# Fitting a minibinder to a 3H domain

The surface covered by this binder runs from the edge of a β-strand, across a patch of nonpolar side chains, to a helix and the loop that follows it. It belongs to a 3H domain-containing protein from the Terrabacteria group, and the sequence shown may be just one domain of that protein.

Target sequence: MHRSTVAVRHGTDNETIADELNLIVDLGATVLDVTVEHPLYGELTAKLQVSSRAEVAQFVHKMQELQAEPLSVLTDGYHLHTIEAPTNEVMGAVRDALRQAGYLAE

Starting binder, 73 residues: SDVRAFREALRDIERDFPKVDMKLARALFFMLFFNNDDGSRRSVRSLRRIAREYRDDPDAFLEALVELVREAQ

In silico complex, binder last:
């Protein structure tokens, strides 16, 4: 298993959050966490550990049910994910998909 | 329910800590709530405990909440 950090930025609406996460899991990768870099408190990381569309839907549903805010609201949509993939080829495909969607923060 | 407990705890924080950035508090508490494997009730209890301990010090309250989130990682 290979782990890498990707930096992304996108809207904080639930549909966009689900779309980003689904792009990653559909390619066979797992999203381990979400991290924001808060100007005062530094890095704040939440576990995510989603590897399927069902798990992405559970996460988004829980956030809606709680009327919670995603972490990236704090940082104008910028956030980091730790991605776990079975091969470097899958990792590269994940980065390419995120880039094509316009989600990579390069 | 856990949903009701979560939302009630946030309302209490907003009322009792009017100078706290509620976007920050809401996001941090969700991180704590979601990160805890053993569930929402422990997260609510922890939030309420630090709210009592630091009721006169909103900066200390937020720092304690950040620490709870980091410990749950």
């Amino acid at each position: 298993m290979h782990r890498s950090t990707v930096a992304v930025r996108h809207g904080t609406d639930n549909e966009t959050i689900a779309d980003e996460l689904n792009l990653i899991v559909d390619l066979g990768a797992t999203v381990l966490d979400v991290t924001v870099e808060h100007p005062l408190y530094g890095e704040l990381t939440a576990k995510l550990q989603v590897s399927s569309r069902a798990e992405v839907a559970q996460f988004v549903h829980k956030m809606q049910e709680l009327q919670a805010e995603p972490l990236s609201v704090l940082t104008d949509g910028y956030h980091l994910h730790t991605i776990e993939a079975p091969t470097n080829e899958v990792m590269g495909a994940v980065r390419d998909a995120l880039r094509q969607a316009g989600y990579l923060a390069e | 329910s856990d949903v009701r407990a979560f939302r009630e705890a946030l309302r209490d924080i907003e009322r009792d800590f009017p100078k706290v950035d509620m976007k920050l508090a809401r996001a941090l508490f969700f991180m704590l709530f979601f990160n805890n494997d053993d569930g929402s009730r422990r997260s609510v209890r922890s939030l309420r405990r630090i709210a009592r301990e630091y009721r006169d010090d909103p900066d200390a309250f937020l720092e304690a909440l950040v620490e709870l989130v980091r410990e749950a990682q």

On the target, the strand spans E43 to K47, with Y41 in the loop before it. The helix supplies F59, K62, M63, E65 and L66, and the loop from Q67 to P70 leads on to L71, V73 and L74. The binder meets this surface with its helices 1, 2 and 4 and its C-terminal tail.

All structures here, and all shifts in binding, are computed predictions that no measurement has confirmed. Each design makes one or two changes to the parent, meaning the best binder so far, and is compared with it.

## Helix 1

What does E8G do in the binder's first helix? Predicted affinity is about the same, so the starting binder remains the parent. Neither glutamate nor glycine keeps up a contact with the target here. Elsewhere, binder L24 loses touch with target Y41, at no evident cost.

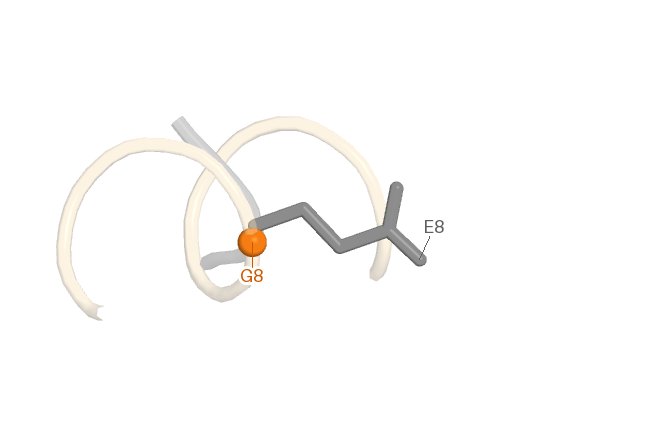
E8G has no target residue near enough to draw; in the close-ups, the old side chain is gray, the new one orange and target residues blue. Only one of the repeated predictions is pictured each time, with dashes for its possible hydrogen bonds; the text goes by what most predictions agree on, which may be fewer bonds.

How does V3A, near the start of that helix, compare? The predicted effect is neutral, and the change is not kept. Valine rests against target E65 and L66, while the shorter alanine reaches only E65. This bit of nonpolar contact at the binder's end seems dispensable.

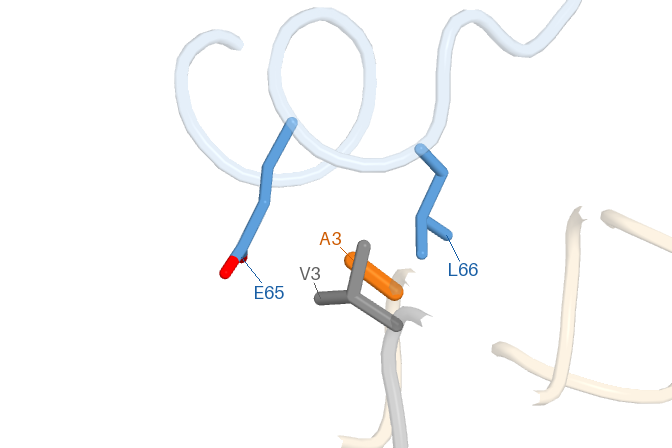
V3A is shown with target E65 and L66.

## Helix 2 and its surroundings

What follows from F33Y in helix 2 together with D37G in the next loop? Predicted affinity is higher, and this design becomes the parent. Tyrosine lies against target K62 and L66, as phenylalanine did, and position 37 has no lasting target contact before or after. Binder R26 gains a hydrogen bond to the backbone of target Q67, while binder L24 leaves target Y41. A hydroxyl may suit the polar surroundings of a lysine, and glycine may ease the loop's turn, but neither change can be credited alone.

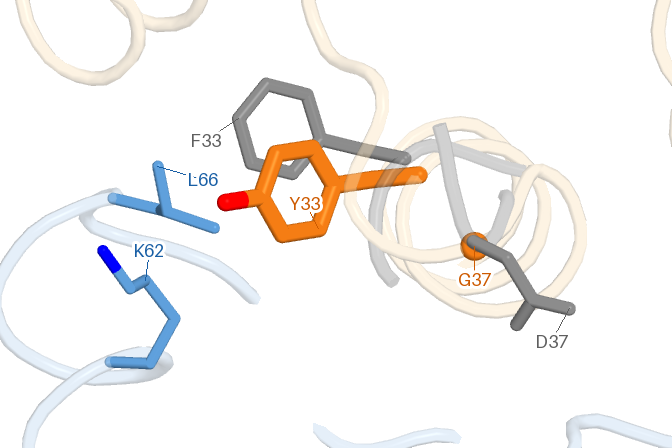
F33Y and D37G are shown with target K62 and L66.

What about R26E with N35S, both in helix 2? Predicted affinity hardly moves, and the parent stays. Arginine hydrogen-bonds to the backbone of target Q67 and leans on E69, whereas glutamate sits against A68 and bonds to the E69 backbone. Serine gives up asparagine's hydrogen bonds to the backbone of target T45 and K47, and only grazes K47. Among other shifts, binder D2 forms a salt bridge with target K62, so gains may be offsetting losses.

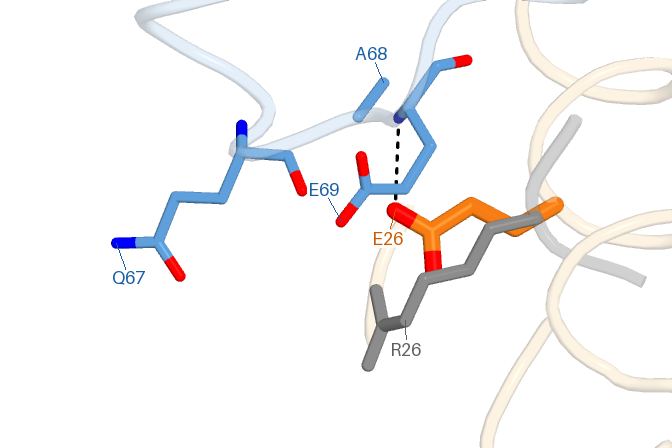
R26E is shown with target Q67, A68 and E69.

How does the binder respond to L10A in helix 1 and E63R in helix 4? The pair is predicted to destabilize the complex and is dropped. Leucine brushes target L66 and alanine falls short of it, while position 63 only skims target Y41 with either charge. Binder R7 loses target Q67, and binder F30 trades target L66 for L71, though new contacts appear around target Y41 and E43. The smaller residue at position 10 may loosen the binder's own packing, but the two changes cannot be separated.

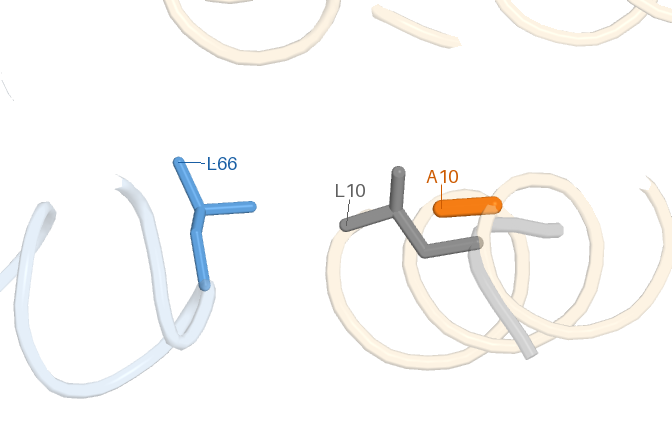
L10A is shown with target L66.

Does R26K make a difference? Its predicted effect is negligible, so arginine stays. Lysine keeps the positive charge and the contact with target E69, but lacks the hydrogen bond to the Q67 backbone. That bond therefore appears to be optional.

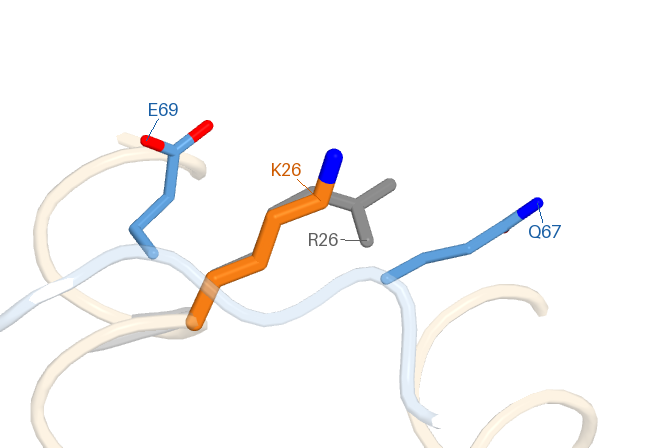
R26K is shown with target Q67 and E69.

What happens with R26F and L28Q together in helix 2? The predicted effect is strongly negative, and both are discarded. The binder can no longer be placed on the target with confidence, so there are no new contacts to interpret. In the parent, R26 meets the target's Q67 and E69, and L28 lightly touches target L44. A rigid ring may fit that loop less well than a flexible charged chain, or glutamine may disturb nonpolar packing; either change could be responsible.

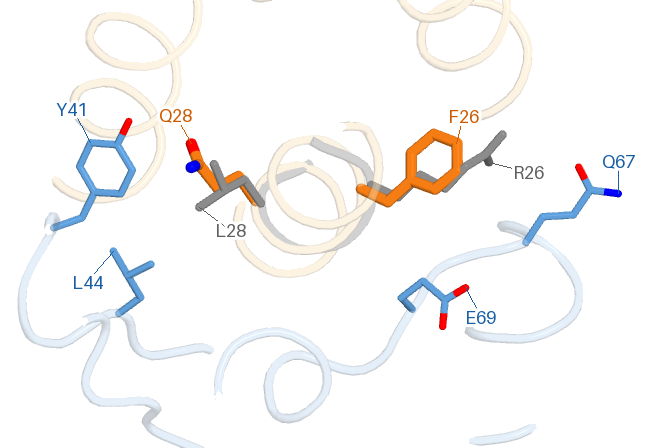
R26F and L28Q are shown with target Y41, L44, Q67 and E69.

## Helix 4 and the tail

What does R70K do in helix 4? Predicted affinity is essentially unchanged, and the parent is retained. Like arginine, lysine donates a hydrogen bond to the backbone of target Y41, and it also lies along L44. Either long, basic side chain seems able to serve here.

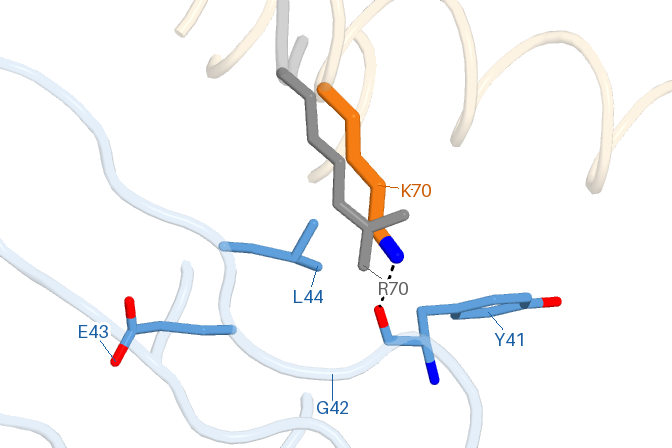
R70K is shown with target Y41, G42, E43 and L44.

And Q73R, at the binder's C-terminus? The predicted effect is again neutral, so glutamine remains. Glutamine rests on target T45 and hydrogen-bonds to its backbone, while arginine makes only glancing contact with K47. Meanwhile, binder R70 picks up a bond to the target's E43 backbone, which may make up for the loss.

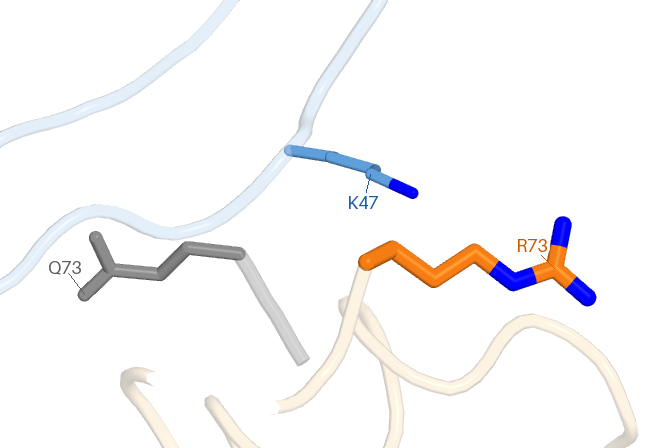
Q73R is shown with target K47, with the old binder laid onto the new pose.

## The central patch and its borders

What comes of F30Y in helix 2 combined with L62Q in helix 4? Predicted affinity is lower, and neither is carried forward. Phenylalanine nestles among target F59, M63, L66 and A68. Tyrosine keeps F59 but otherwise shifts to V34, A46 and L71. Glutamine turns leucine's faint contact with target Y41 into a hydrogen bond. A hydroxyl among nonpolar residues could be costly, although this pair alone cannot show which change is at fault.

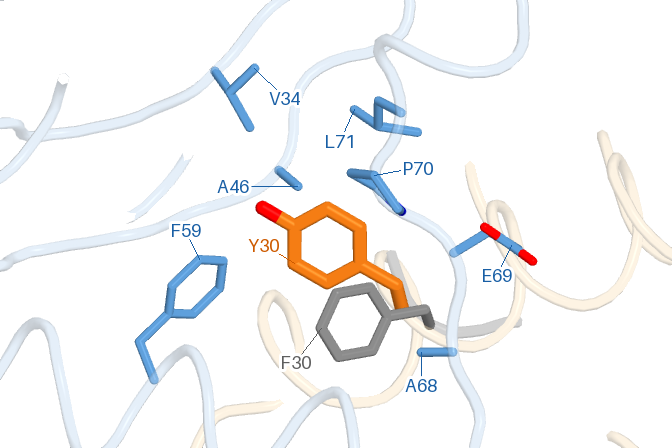
F30Y is shown with target V34, A46, F59, A68, E69, P70 and L71.

How does M31A fare in the middle of helix 2? It is predicted to stabilize the complex, giving a new parent that also carries F33Y and D37G. Methionine spreads over target L44, T45, A46 and L71, while alanine touches only A46 and L71. Binder L24 regains target Y41, binder V3 reaches target K62, and the backbones of binder R26 and target E69 form a hydrogen bond, although binder F30 loses target L66. The smaller side chain may let the helix settle more comfortably against the strand.

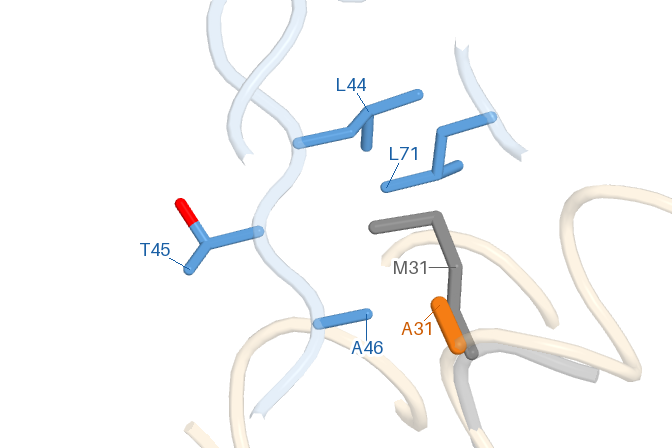
M31A is shown with target L44, T45, A46 and L71.

Does E63I in helix 4 matter? Predicted affinity stays level, and the change is left behind. Glutamate is only just within reach of target Y41, and isoleucine makes no persistent target contact. The position seems too peripheral for this loss of charge to count.

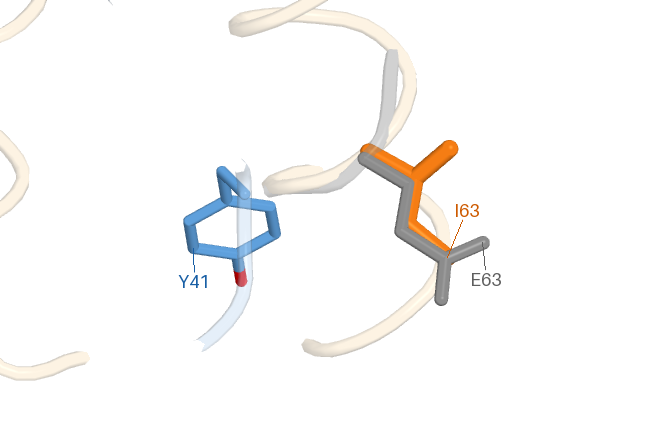
E63I is shown with target Y41.

What does F30Y do by itself, now that the parent has A31? The predicted effect is negative, so phenylalanine stays. Both rings contact target A46, F59, M63, E69, P70 and L71, but tyrosine loses V34. Binder R26 also loses target A68 and its backbone bond with E69, while binder F34 gains target L66. This time the cost can be traced to the added hydroxyl. In both designs with Y30, a largely nonpolar pocket probably offers that group little in return for the water it must shed.

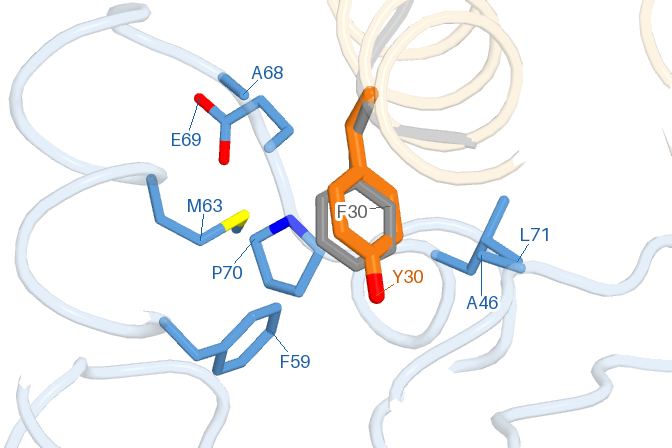
F30Y is shown with target A46, F59, M63, A68, E69, P70 and L71.

What about F34L, one turn further along helix 2? Predicted affinity is much higher, and this design takes over as the parent. Phenylalanine lies against target F59 and K62, while leucine keeps F59 and exchanges K62 for A46. Binder F30 recovers target L66 and binder F6 gains target A68, though binder V3 loses target K62, and backbone bonds to target E65 and E69 disappear. The compact, branched leucine plausibly fits between the target's strand and helix better than a flat ring does.

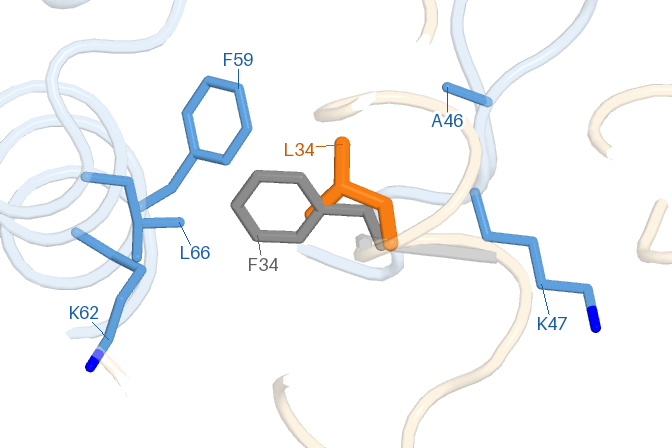
F34L is shown with target A46, K47, F59, K62 and L66.

## The flanks of the interface

How does V69W in helix 4 turn out? It is predicted to destabilize the complex greatly and is rejected. Valine just brushes target L44 and T45, whereas tryptophan covers E43, L44 and T45 and hydrogen-bonds to the T45 backbone. However, binder R70 loses its bond to target E43, binder Q73 no longer rests on target T45, and binder F6 leaves target A68. The bulky ring may crowd its neighbours and shift the binder, outweighing the contact it adds.

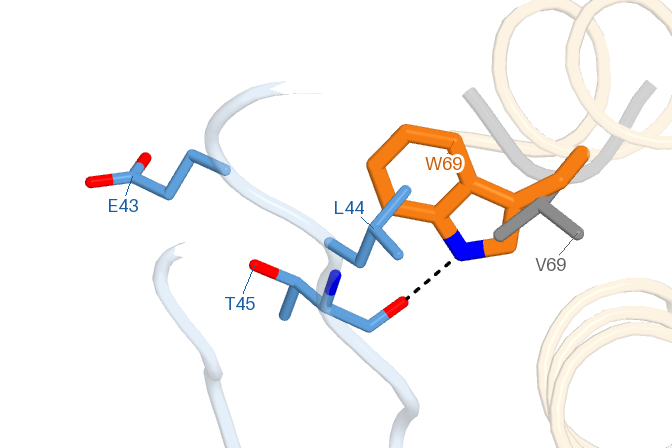
V69W is shown with target E43, L44 and T45.

What results from F6A in helix 1 with F29L in helix 2? Predicted affinity is lower, so the parent stands. F6 covers target L66 and A68, but alanine scarcely reaches L66. Binder V3 and R7 also lose target L66, and binder K23 loses target V73, despite some new contacts elsewhere. Position 29 has no sustained target contact with either residue. Uncovering L66 is a plausible cause, but F29L could also alter the binder's internal packing.

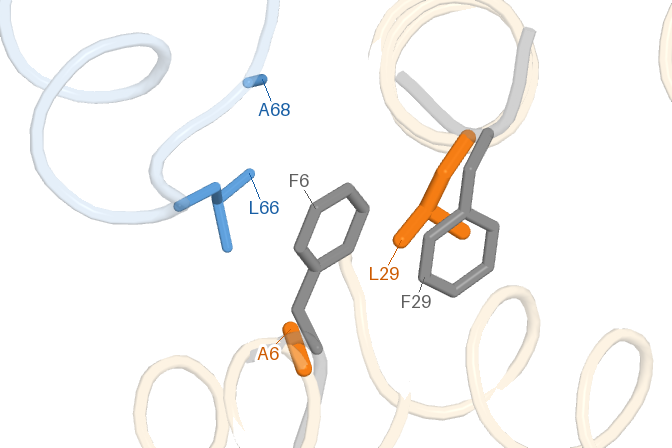
F6A and F29L are shown with target L66 and A68.

Does R70K behave differently in a parent carrying A31 and L34? The predicted effect is neutral here too, and arginine is kept. Arginine now bonds to the backbones of target Y41 and E43. Lysine retains the Y41 bond and lies against L44, apparently an even trade.

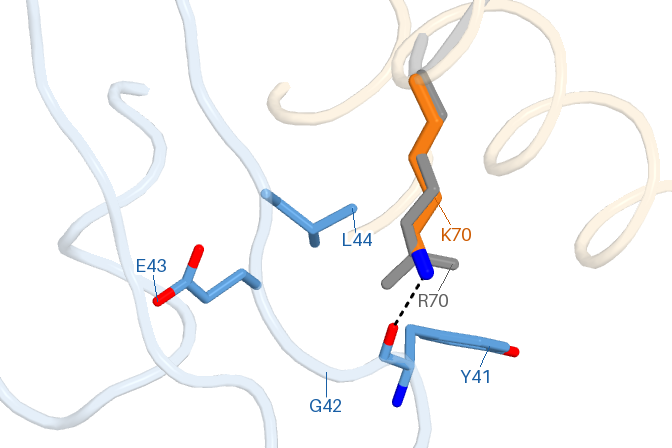
R70K is shown with target Y41, G42, E43 and L44.

## What the target wants from a binder

The best design overall carries M31A, F33Y, F34L and D37G. Its modelled interface is confident, and its predicted affinity is much higher than that of the starting binder.

Final sequence: SDVRAFREALRDIERDFPKVDMKLARALFFALYLNNGDGSRRSVRSLRRIAREYRDDPDAFLEALVELVREAQ

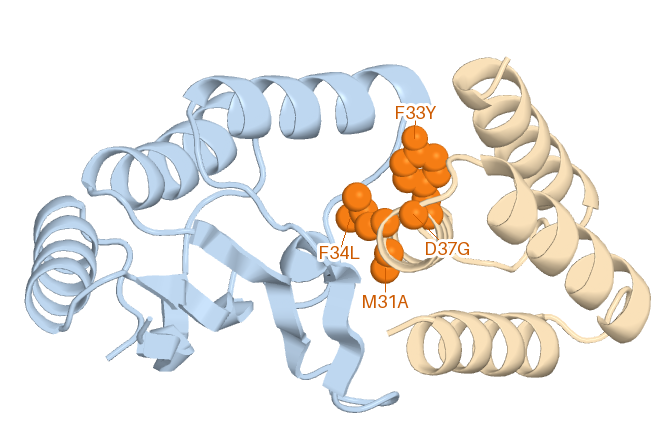
The whole final complex has the target in pale blue and the binder in pale orange, with side chains that differ from the start as orange spheres.

The predictions favor a nonpolar face on helix 2 with carefully sized side chains. Binder position 30 suits phenylalanine against target F59, M63, L66 and A68. Position 31 prefers alanine to methionine beside target L71, and position 34 prefers leucine to phenylalanine against target A46 and F59. Tyrosine at 33 lies against target K62 and L66, although its predicted benefit is seen only together with G37.

Around this centre, the favored design keeps F6 over target L66 and A68, L28 against target L44, and L24 and V66 against target Y41. Polar side chains at binder positions 26, 35, 70 and 73 bond to the target's backbone, and each tolerates some substitution. Arginine and lysine do about equally well at 26 and 70.

The predictions argue against a hydroxyl on the ring at position 30 and against tryptophan at 69. They also disfavor R26F with L28Q, L10A with E63R, and F6A with F29L, each judged only as a pair. On this surface, they favor side chains that fit the available space over those that simply touch more of the target.